Shaping a minibinder against the UPF0352 protein YPO1261

A single phenylalanine sits in the last helix of our target, the UPF0352 protein YPO1261/y2923/YP_0880. Around its ring lies a hydrophobic patch bordered by charged residues, and this was the site faced by a 79-residue minibinder. Every structure here was predicted, and every effect on binding was judged from those computed interfaces, not measured.

The target sequence: MPQSSRYSDEHVEQLLSELVSVLEKHRTPTDLSLMVLGNMVTNLINTSIAPAQRKVLARSFAEALQASVREDKAH

The starting binder: SSEEVKQEAYAEKDRLAEKMKKGEITPEEFIEMMGSYIKKALKKHPDDPKLVRRLFIIQIEAALEGLDMMDKLAKAANQ

This is the structural model for those sequences.
Amino acid sequence: MPQSSRYSDEHVEQLLSELVSVLEKHRTPTDLSLMVLGNMVTNLINTSIAPAQRKVLARSFAEALQASVREDKAH
Amino acid sequence: SSEEVKQEAYAEKDRLAEKMKKGEITPEEFIEMMGSYIKKALKKHPDDPKLVRRLFIIQIEAALEGLDMMDKLAKAANQ
Repeated sequence: MPQSSRYSDEHVEQLLSELVSVLEKHRTPTDLSLMVLGNMVTNLINTSIAPAQRKVLARSFAEALQASVREDKAH
Repeated sequence: SSEEVKQEAYAEKDRLAEKMKKGEITPEEFIEMMGSYIKKALKKHPDDPKLVRRLFIIQIEAALEGLDMMDKLAKAANQ
């Protein structure tokens, strides 16, 4: 029996939309957007996760990111 | 369907979480096994953005669940 997330698709989509709107308001180019978002993730981990667990979470996040980016075609 | 894939991923997380709670796998193994499961699911469904987003979320949920168990085990070991 599957267990649903604490967070609805609607709530996640609302937060994503609001964050994207900040970047669009500033007309933030892709490179700066990636730099800012990367530092936000780093800061969350460094402030919200116990020191011994930070690398485990960071690894899992990086693996999820790598697995989530689309490969259009095999070369 | 994407709803079925989402439900199957949560079912797998629940299955592995029960094994972790019983001590049959470690929290580190739980996180790794969920990561492998999600990676396979993402490879099968690369062109569904909402599903890709949810699968990313499920992997993070699993990681946080495993970290919570690590903390509980560390506190119990210090009793």

The binder's third helix laid F56, I60, L64 and L67 along the target's last helix, while its K50, R53 and R54 paired with the target's acidic D9 and E13. This design was our first lead, and each variant was made by mutating whichever binder was then the current lead.

Introduced into this binder, K to E at position 13 and L to A at position 64 were a predicted setback for binding. Position 13, in the first helix, hardly met the target either way. The leucine had rested against target L57, which alanine no longer reached, so lost hydrophobic packing was the likelier cause.

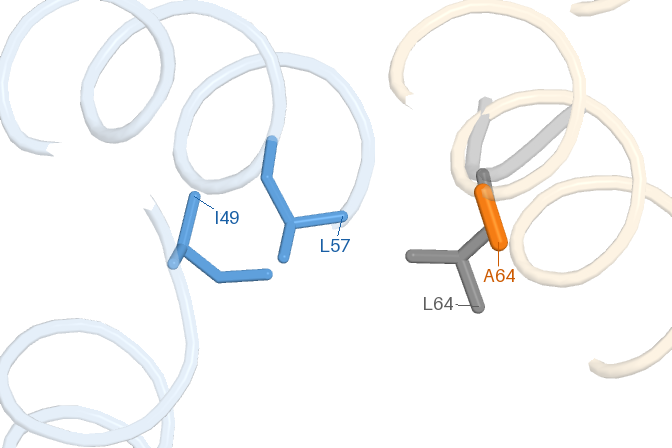
L to A at position 64 beside target I49 and L57, with the old side chain gray, the new one orange and target residues blue. Throughout, dashed lines are the polar contacts of just the one model drawn; the text counts only contacts that most of the models share.

With F to L at position 56 and M to T at position 70, predicted binding suffered badly. The binder's ring had nestled against target F61, A64 and L65, whereas the methionine only grazed the target. The variant could not be placed reliably, so blaming the missing ring remains an inference.

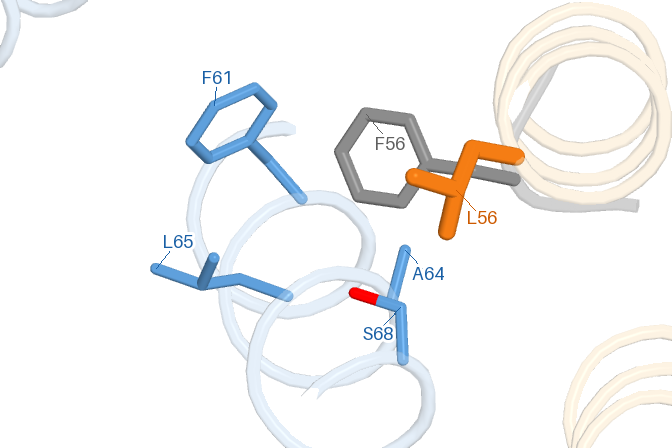
F to L at position 56, with target F61, A64, L65 and S68.

Versus the current lead, Y to G at position 10 with E to Y at position 61 was predicted to bind far worse. Glycine gave up the packing on target Q3, S4 and S5, and may also have destabilized the first helix. The new tyrosine leaned on target R6, but the glutamate's hydrogen bond to target S5 was gone.

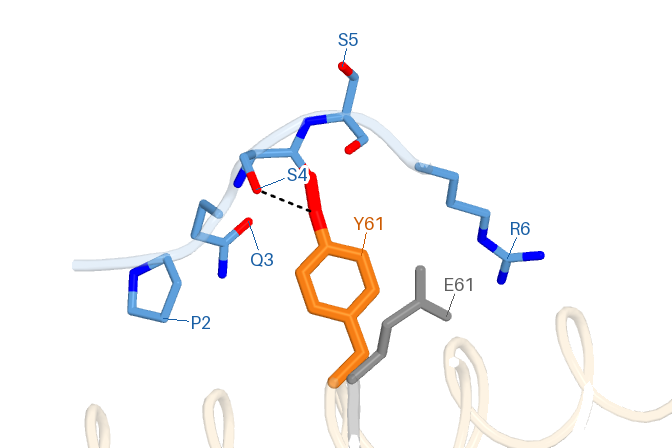
E to Y at position 61, with target P2 through R6.

The variant with A to S at position 11, I to A at position 31 and F to M at position 56 was, by the model's reckoning, a far weaker binder. No trustworthy arrangement of the complex emerged. The first two positions had been peripheral, so suspicion fell again on losing the aromatic ring, though that mutation was never tested alone.

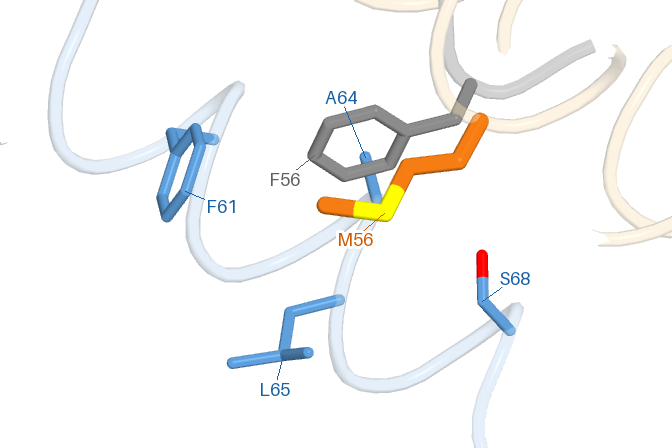
F to M at position 56, with target F61, A64, L65 and S68.

D to V at position 47 and I to Y at position 60 left the modelled hold on the target much looser. The aspartate, in a loop, had formed a salt bridge with target R70, and the isoleucine had sat against target F61. Valine carries no charge and tyrosine may have crowded the patch, but the new complex was too uncertain to show either effect.

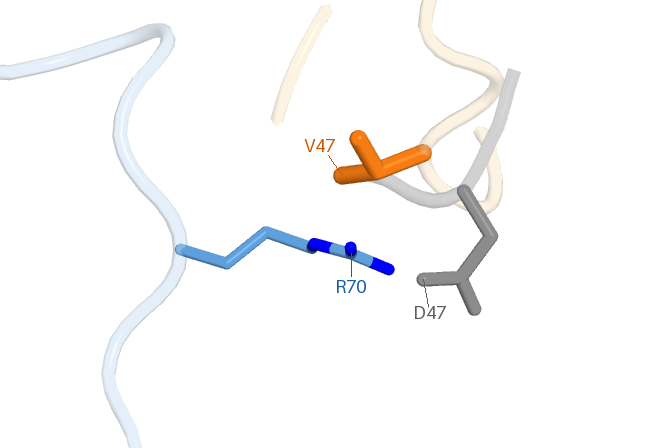
D to V at position 47, with target R70.

Grafting P to A at position 46 and Q to R at position 59 onto the current lead improved its predicted grip. Loop position 46 merely brushed target R70, before and after. The glutamine had touched target A64 and hydrogen-bonded to the backbone of target S60. Arginine engaged both residues and added a salt bridge to target E63, and that longer reach was a plausible source of the gain. Both mutations were carried forward.

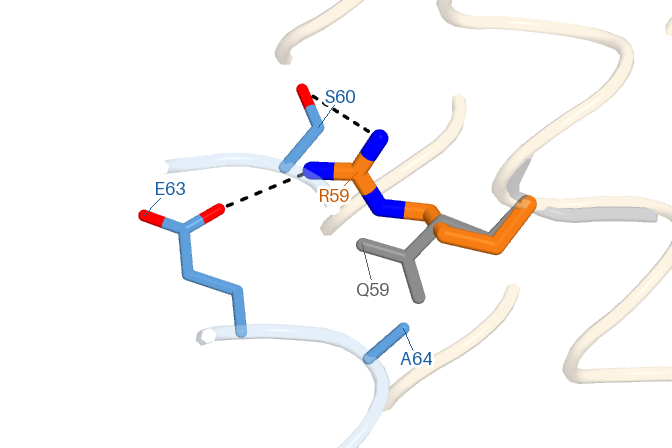
Q to R at position 59, with target S60, E63 and A64.

Introduced next, I to M at position 57 and L to V at position 67 were a predicted improvement. The longer methionine kept target V12 and also reached target Y7. Valine lost a backbone hydrogen bond to target Q53 but still lay against target Q53, V56 and L57, while binder M70 settled onto the first two and binder R53 gained a salt bridge to target D9. The added contacts seemed to outweigh the lost bond, and this variant became the current lead.

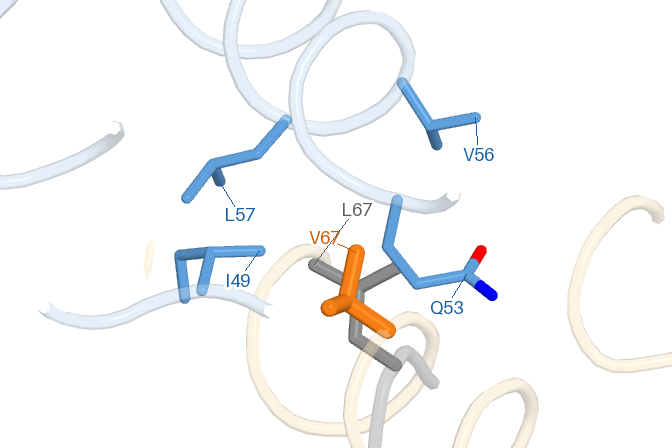
L to V at position 67, with target I49, Q53, V56 and L57.

With E to Q at position 18 and R to L at position 54, computed binding suffered. Position 18 had no lasting contact in either form. The arginine had bridged to target D9 and hydrogen-bonded to the backbone of target Y7, and leucine could do neither. Binder R53 also let go of target D9, so leaving that acid without its partners probably explained the decline.

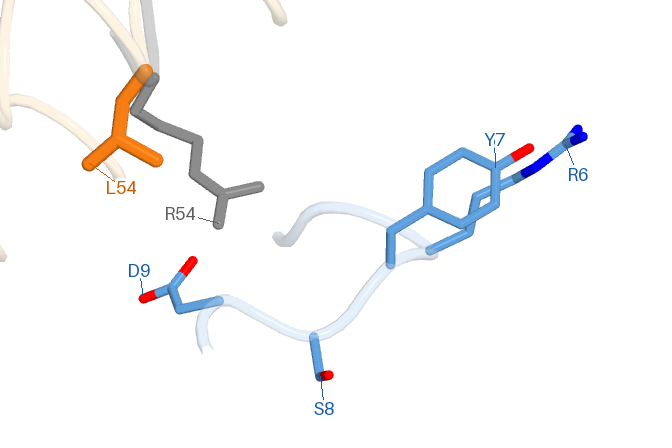
R to L at position 54, with target R6, Y7, S8 and D9.

Versus the current lead, the variant with I to L at position 31, E to S at position 65 and D to E at position 71 was predicted to bind better. Position 31 still skimmed target V56 and S60, position 71 still skimmed target A50 and Q53, and position 65 stayed out of steady contact. Binder R59 gained hydrogen bonding to target S60, but the mutated residues' own contacts did not explain the result. All three mutations were kept.

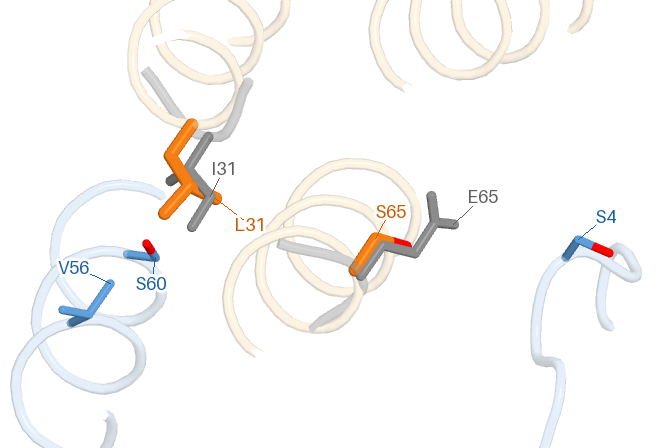
I to L at position 31 and E to S at position 65, with target S4, V56 and S60.

By the model's reckoning, I to N at position 60 with A to L at position 63 made a far weaker binder, one that could not be positioned with confidence. Asparagine put a polar amide where isoleucine had met target F61, and leucine added bulk where alanine had just reached target L57 and S60. Either could have disturbed the hydrophobic center of the site.

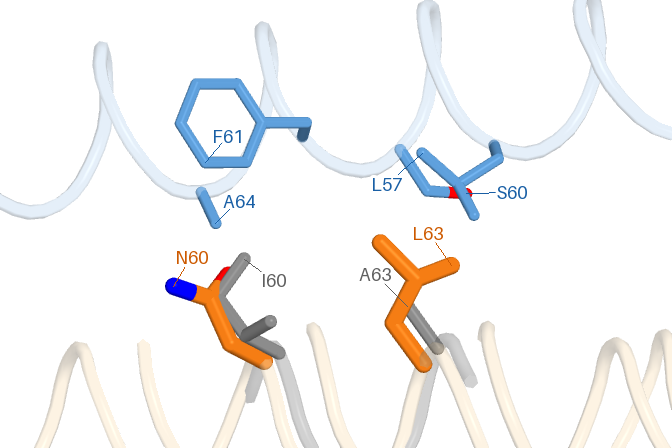
A to L at position 63 and I to N at position 60, with target L57, S60, F61 and A64.

Q to D at position 7, R to K at position 53 and R to T at position 59 left the predicted hold much looser. Position 7 lost only a faint touch on target R6. Lysine kept the salt bridge to target E13 but not to D9, and the short threonine retained target A64 while losing S60 and E63. Binder D47 and K50 lost their salt bridges too, suggesting a broad weakening of the charged rim.

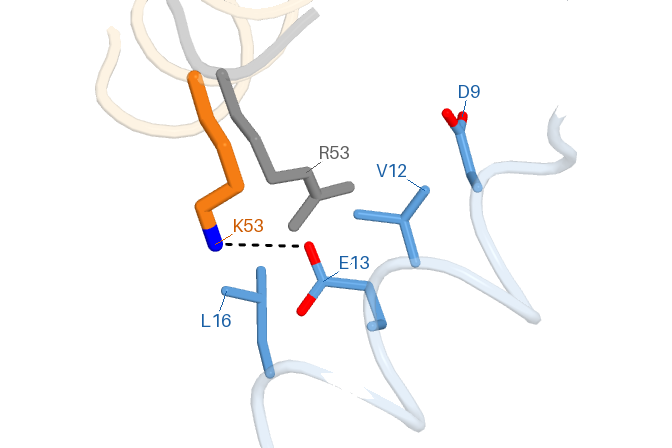
R to K at position 53, with target D9, V12, E13 and L16.

Grafting A to E at position 41 and L to M at position 42 onto the current lead left its modelled grip about unchanged. Position 41 did not engage the target, and methionine covered target A67 and S68 as leucine had, one hydrophobic chain apparently standing in for another. Neither mutation was kept.

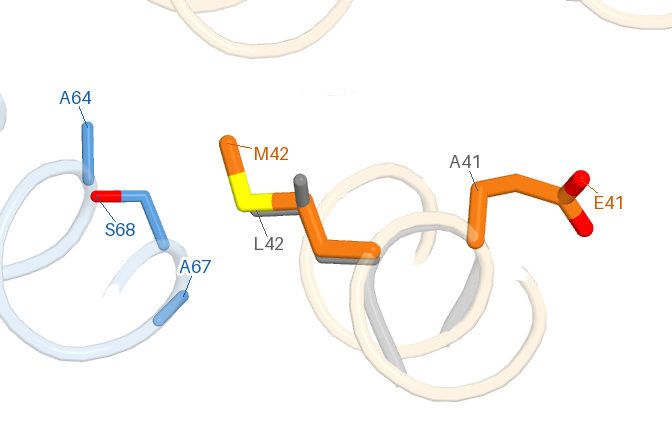
L to M at position 42 and A to E at position 41, with target A64, A67 and S68.

Introduced together, K to V at position 39, R to A at position 54 and A to L at position 63 were a large predicted setback. Valine scarcely reached target A67, where lysine had rested, and alanine gave up the arginine's bonds to target Y7 and D9. The leucine did press against target L57, S60 and F61, but that packing either failed to compensate or wedged the partners apart, since the bridge from binder D47 to target R70 also vanished.

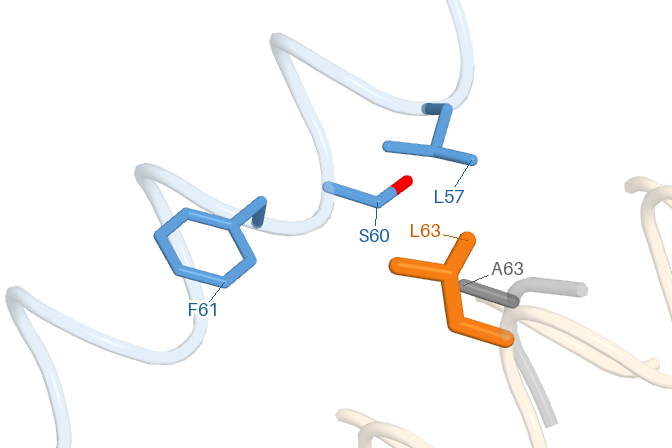
A to L at position 63, with target L57, S60 and F61.

With L to M at position 42 and R to W at position 59, predicted binding was essentially unaffected, and the current lead stayed. Methionine again matched the leucine's contacts. Tryptophan gave up the hydrogen bond to target S60 and the salt bridge to target E63, but spread across target E63, A64 and A67. Its broad ring apparently made up for the polar bonds.

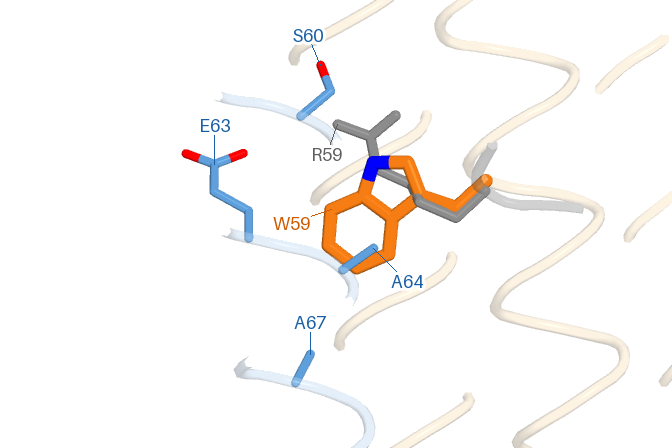
R to W at position 59, with target S60, E63, A64 and A67.

Versus the current lead, Y to F at position 10 with I to V at position 60 was expected to bind worse. Lacking its hydroxyl, the ring lay on target Q3, S4 and S5 instead of R6. Valine still met target F61, though with one carbon fewer it may have filled the patch less well. Binder R53 also lost its bridge to target D9, and no single cause stood out.

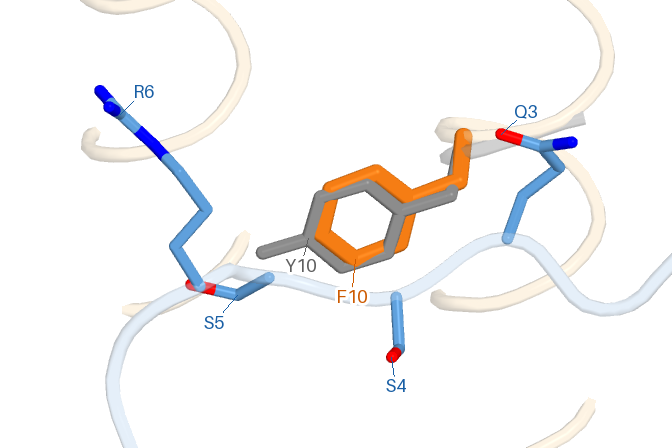
Y to F at position 10, with target Q3, S4, S5 and R6.

The variant with L to Y at position 31 and A to I at position 46 was, by the model's reckoning, a weaker binder. Both larger side chains found packing that their predecessors had lacked, tyrosine on target V56 and isoleucine on target S68 and R70. Yet binder R59 lost its bridge to target E63, and binder V67 left target V56 and L57. Bulk at the edges may have displaced more useful contacts.

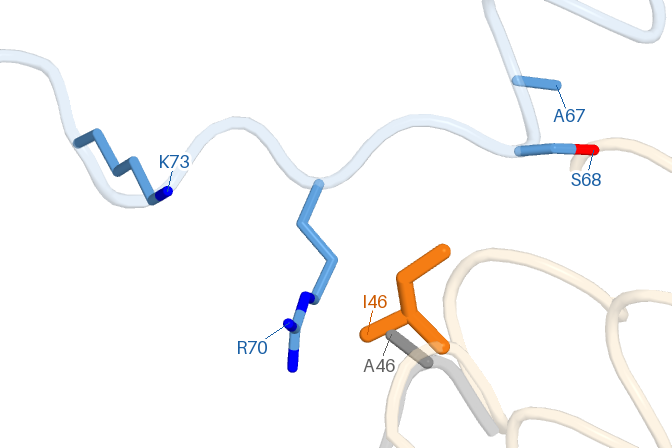
A to I at position 46, with target A67, S68, R70 and K73.

L to K at position 42, R to M at position 53 and A to S at position 62 left the computed hold much looser. Lysine preserved the packing on target A67 and S68 and added a hydrogen bond to the backbone of target V69, while position 62 remained uninvolved. Methionine lay against target V12 and L16 but could not replace the arginine's salt bridges to target D9 and E13, which was the likeliest reason for the drop.

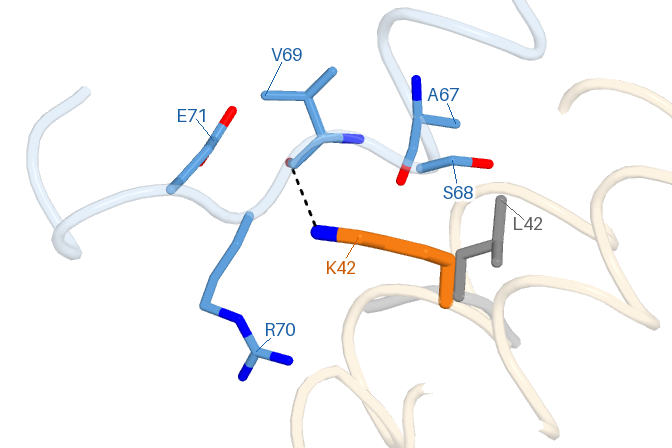
L to K at position 42, with target A67 through E71.

The best design overall was therefore the one carrying L31, A46, M57, R59, S65, V67 and E71. It was predicted to bind far better than the starting binder, and its interface was modelled with confidence.

Its sequence: SSEEVKQEAYAEKDRLAEKMKKGEITPEEFLEMMGSYIKKALKKHADDPKLVRRLFMIRIEAALSGVDMMEKLAKAANQ

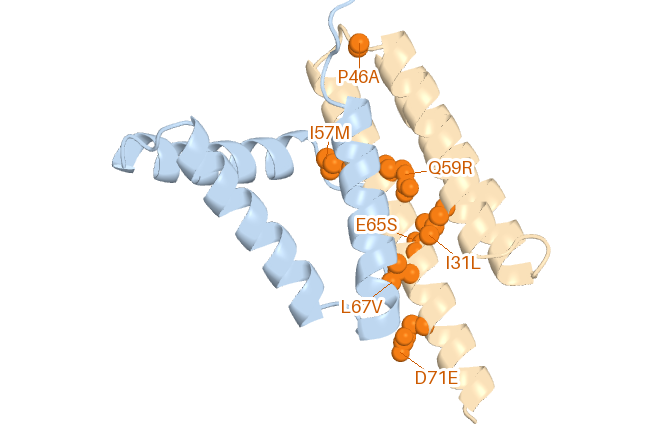
The whole final complex, with the target pale blue, the binder pale orange and the side chains that differ from the start as orange spheres.

So what did this target want from a binder? At the center, the predictions favored a hydrophobic stripe along the binder's third helix: an aromatic F56 and a snug I60 against target F61, L64 against target L57, and V67 and M70 near target Q53 and V56, with M57 reaching across to target Y7 and V12. Around it they favored complementary charges, with binder K50, R53 and R54 facing target D9 and E13, and binder D47 facing target R70. Binder position 59 did best with a side chain large enough to reach target E63, whether arginine or tryptophan, and position 42 accepted leucine or methionine.

The predictions went against variants that removed the ring at binder position 56, changed the size or polarity of position 60, shortened position 64, replaced Y10 or the arginines at 53 and 54, or added bulk at 31, 46 and 63. Because the mutations always came in groups, each of these preferences remains an inference.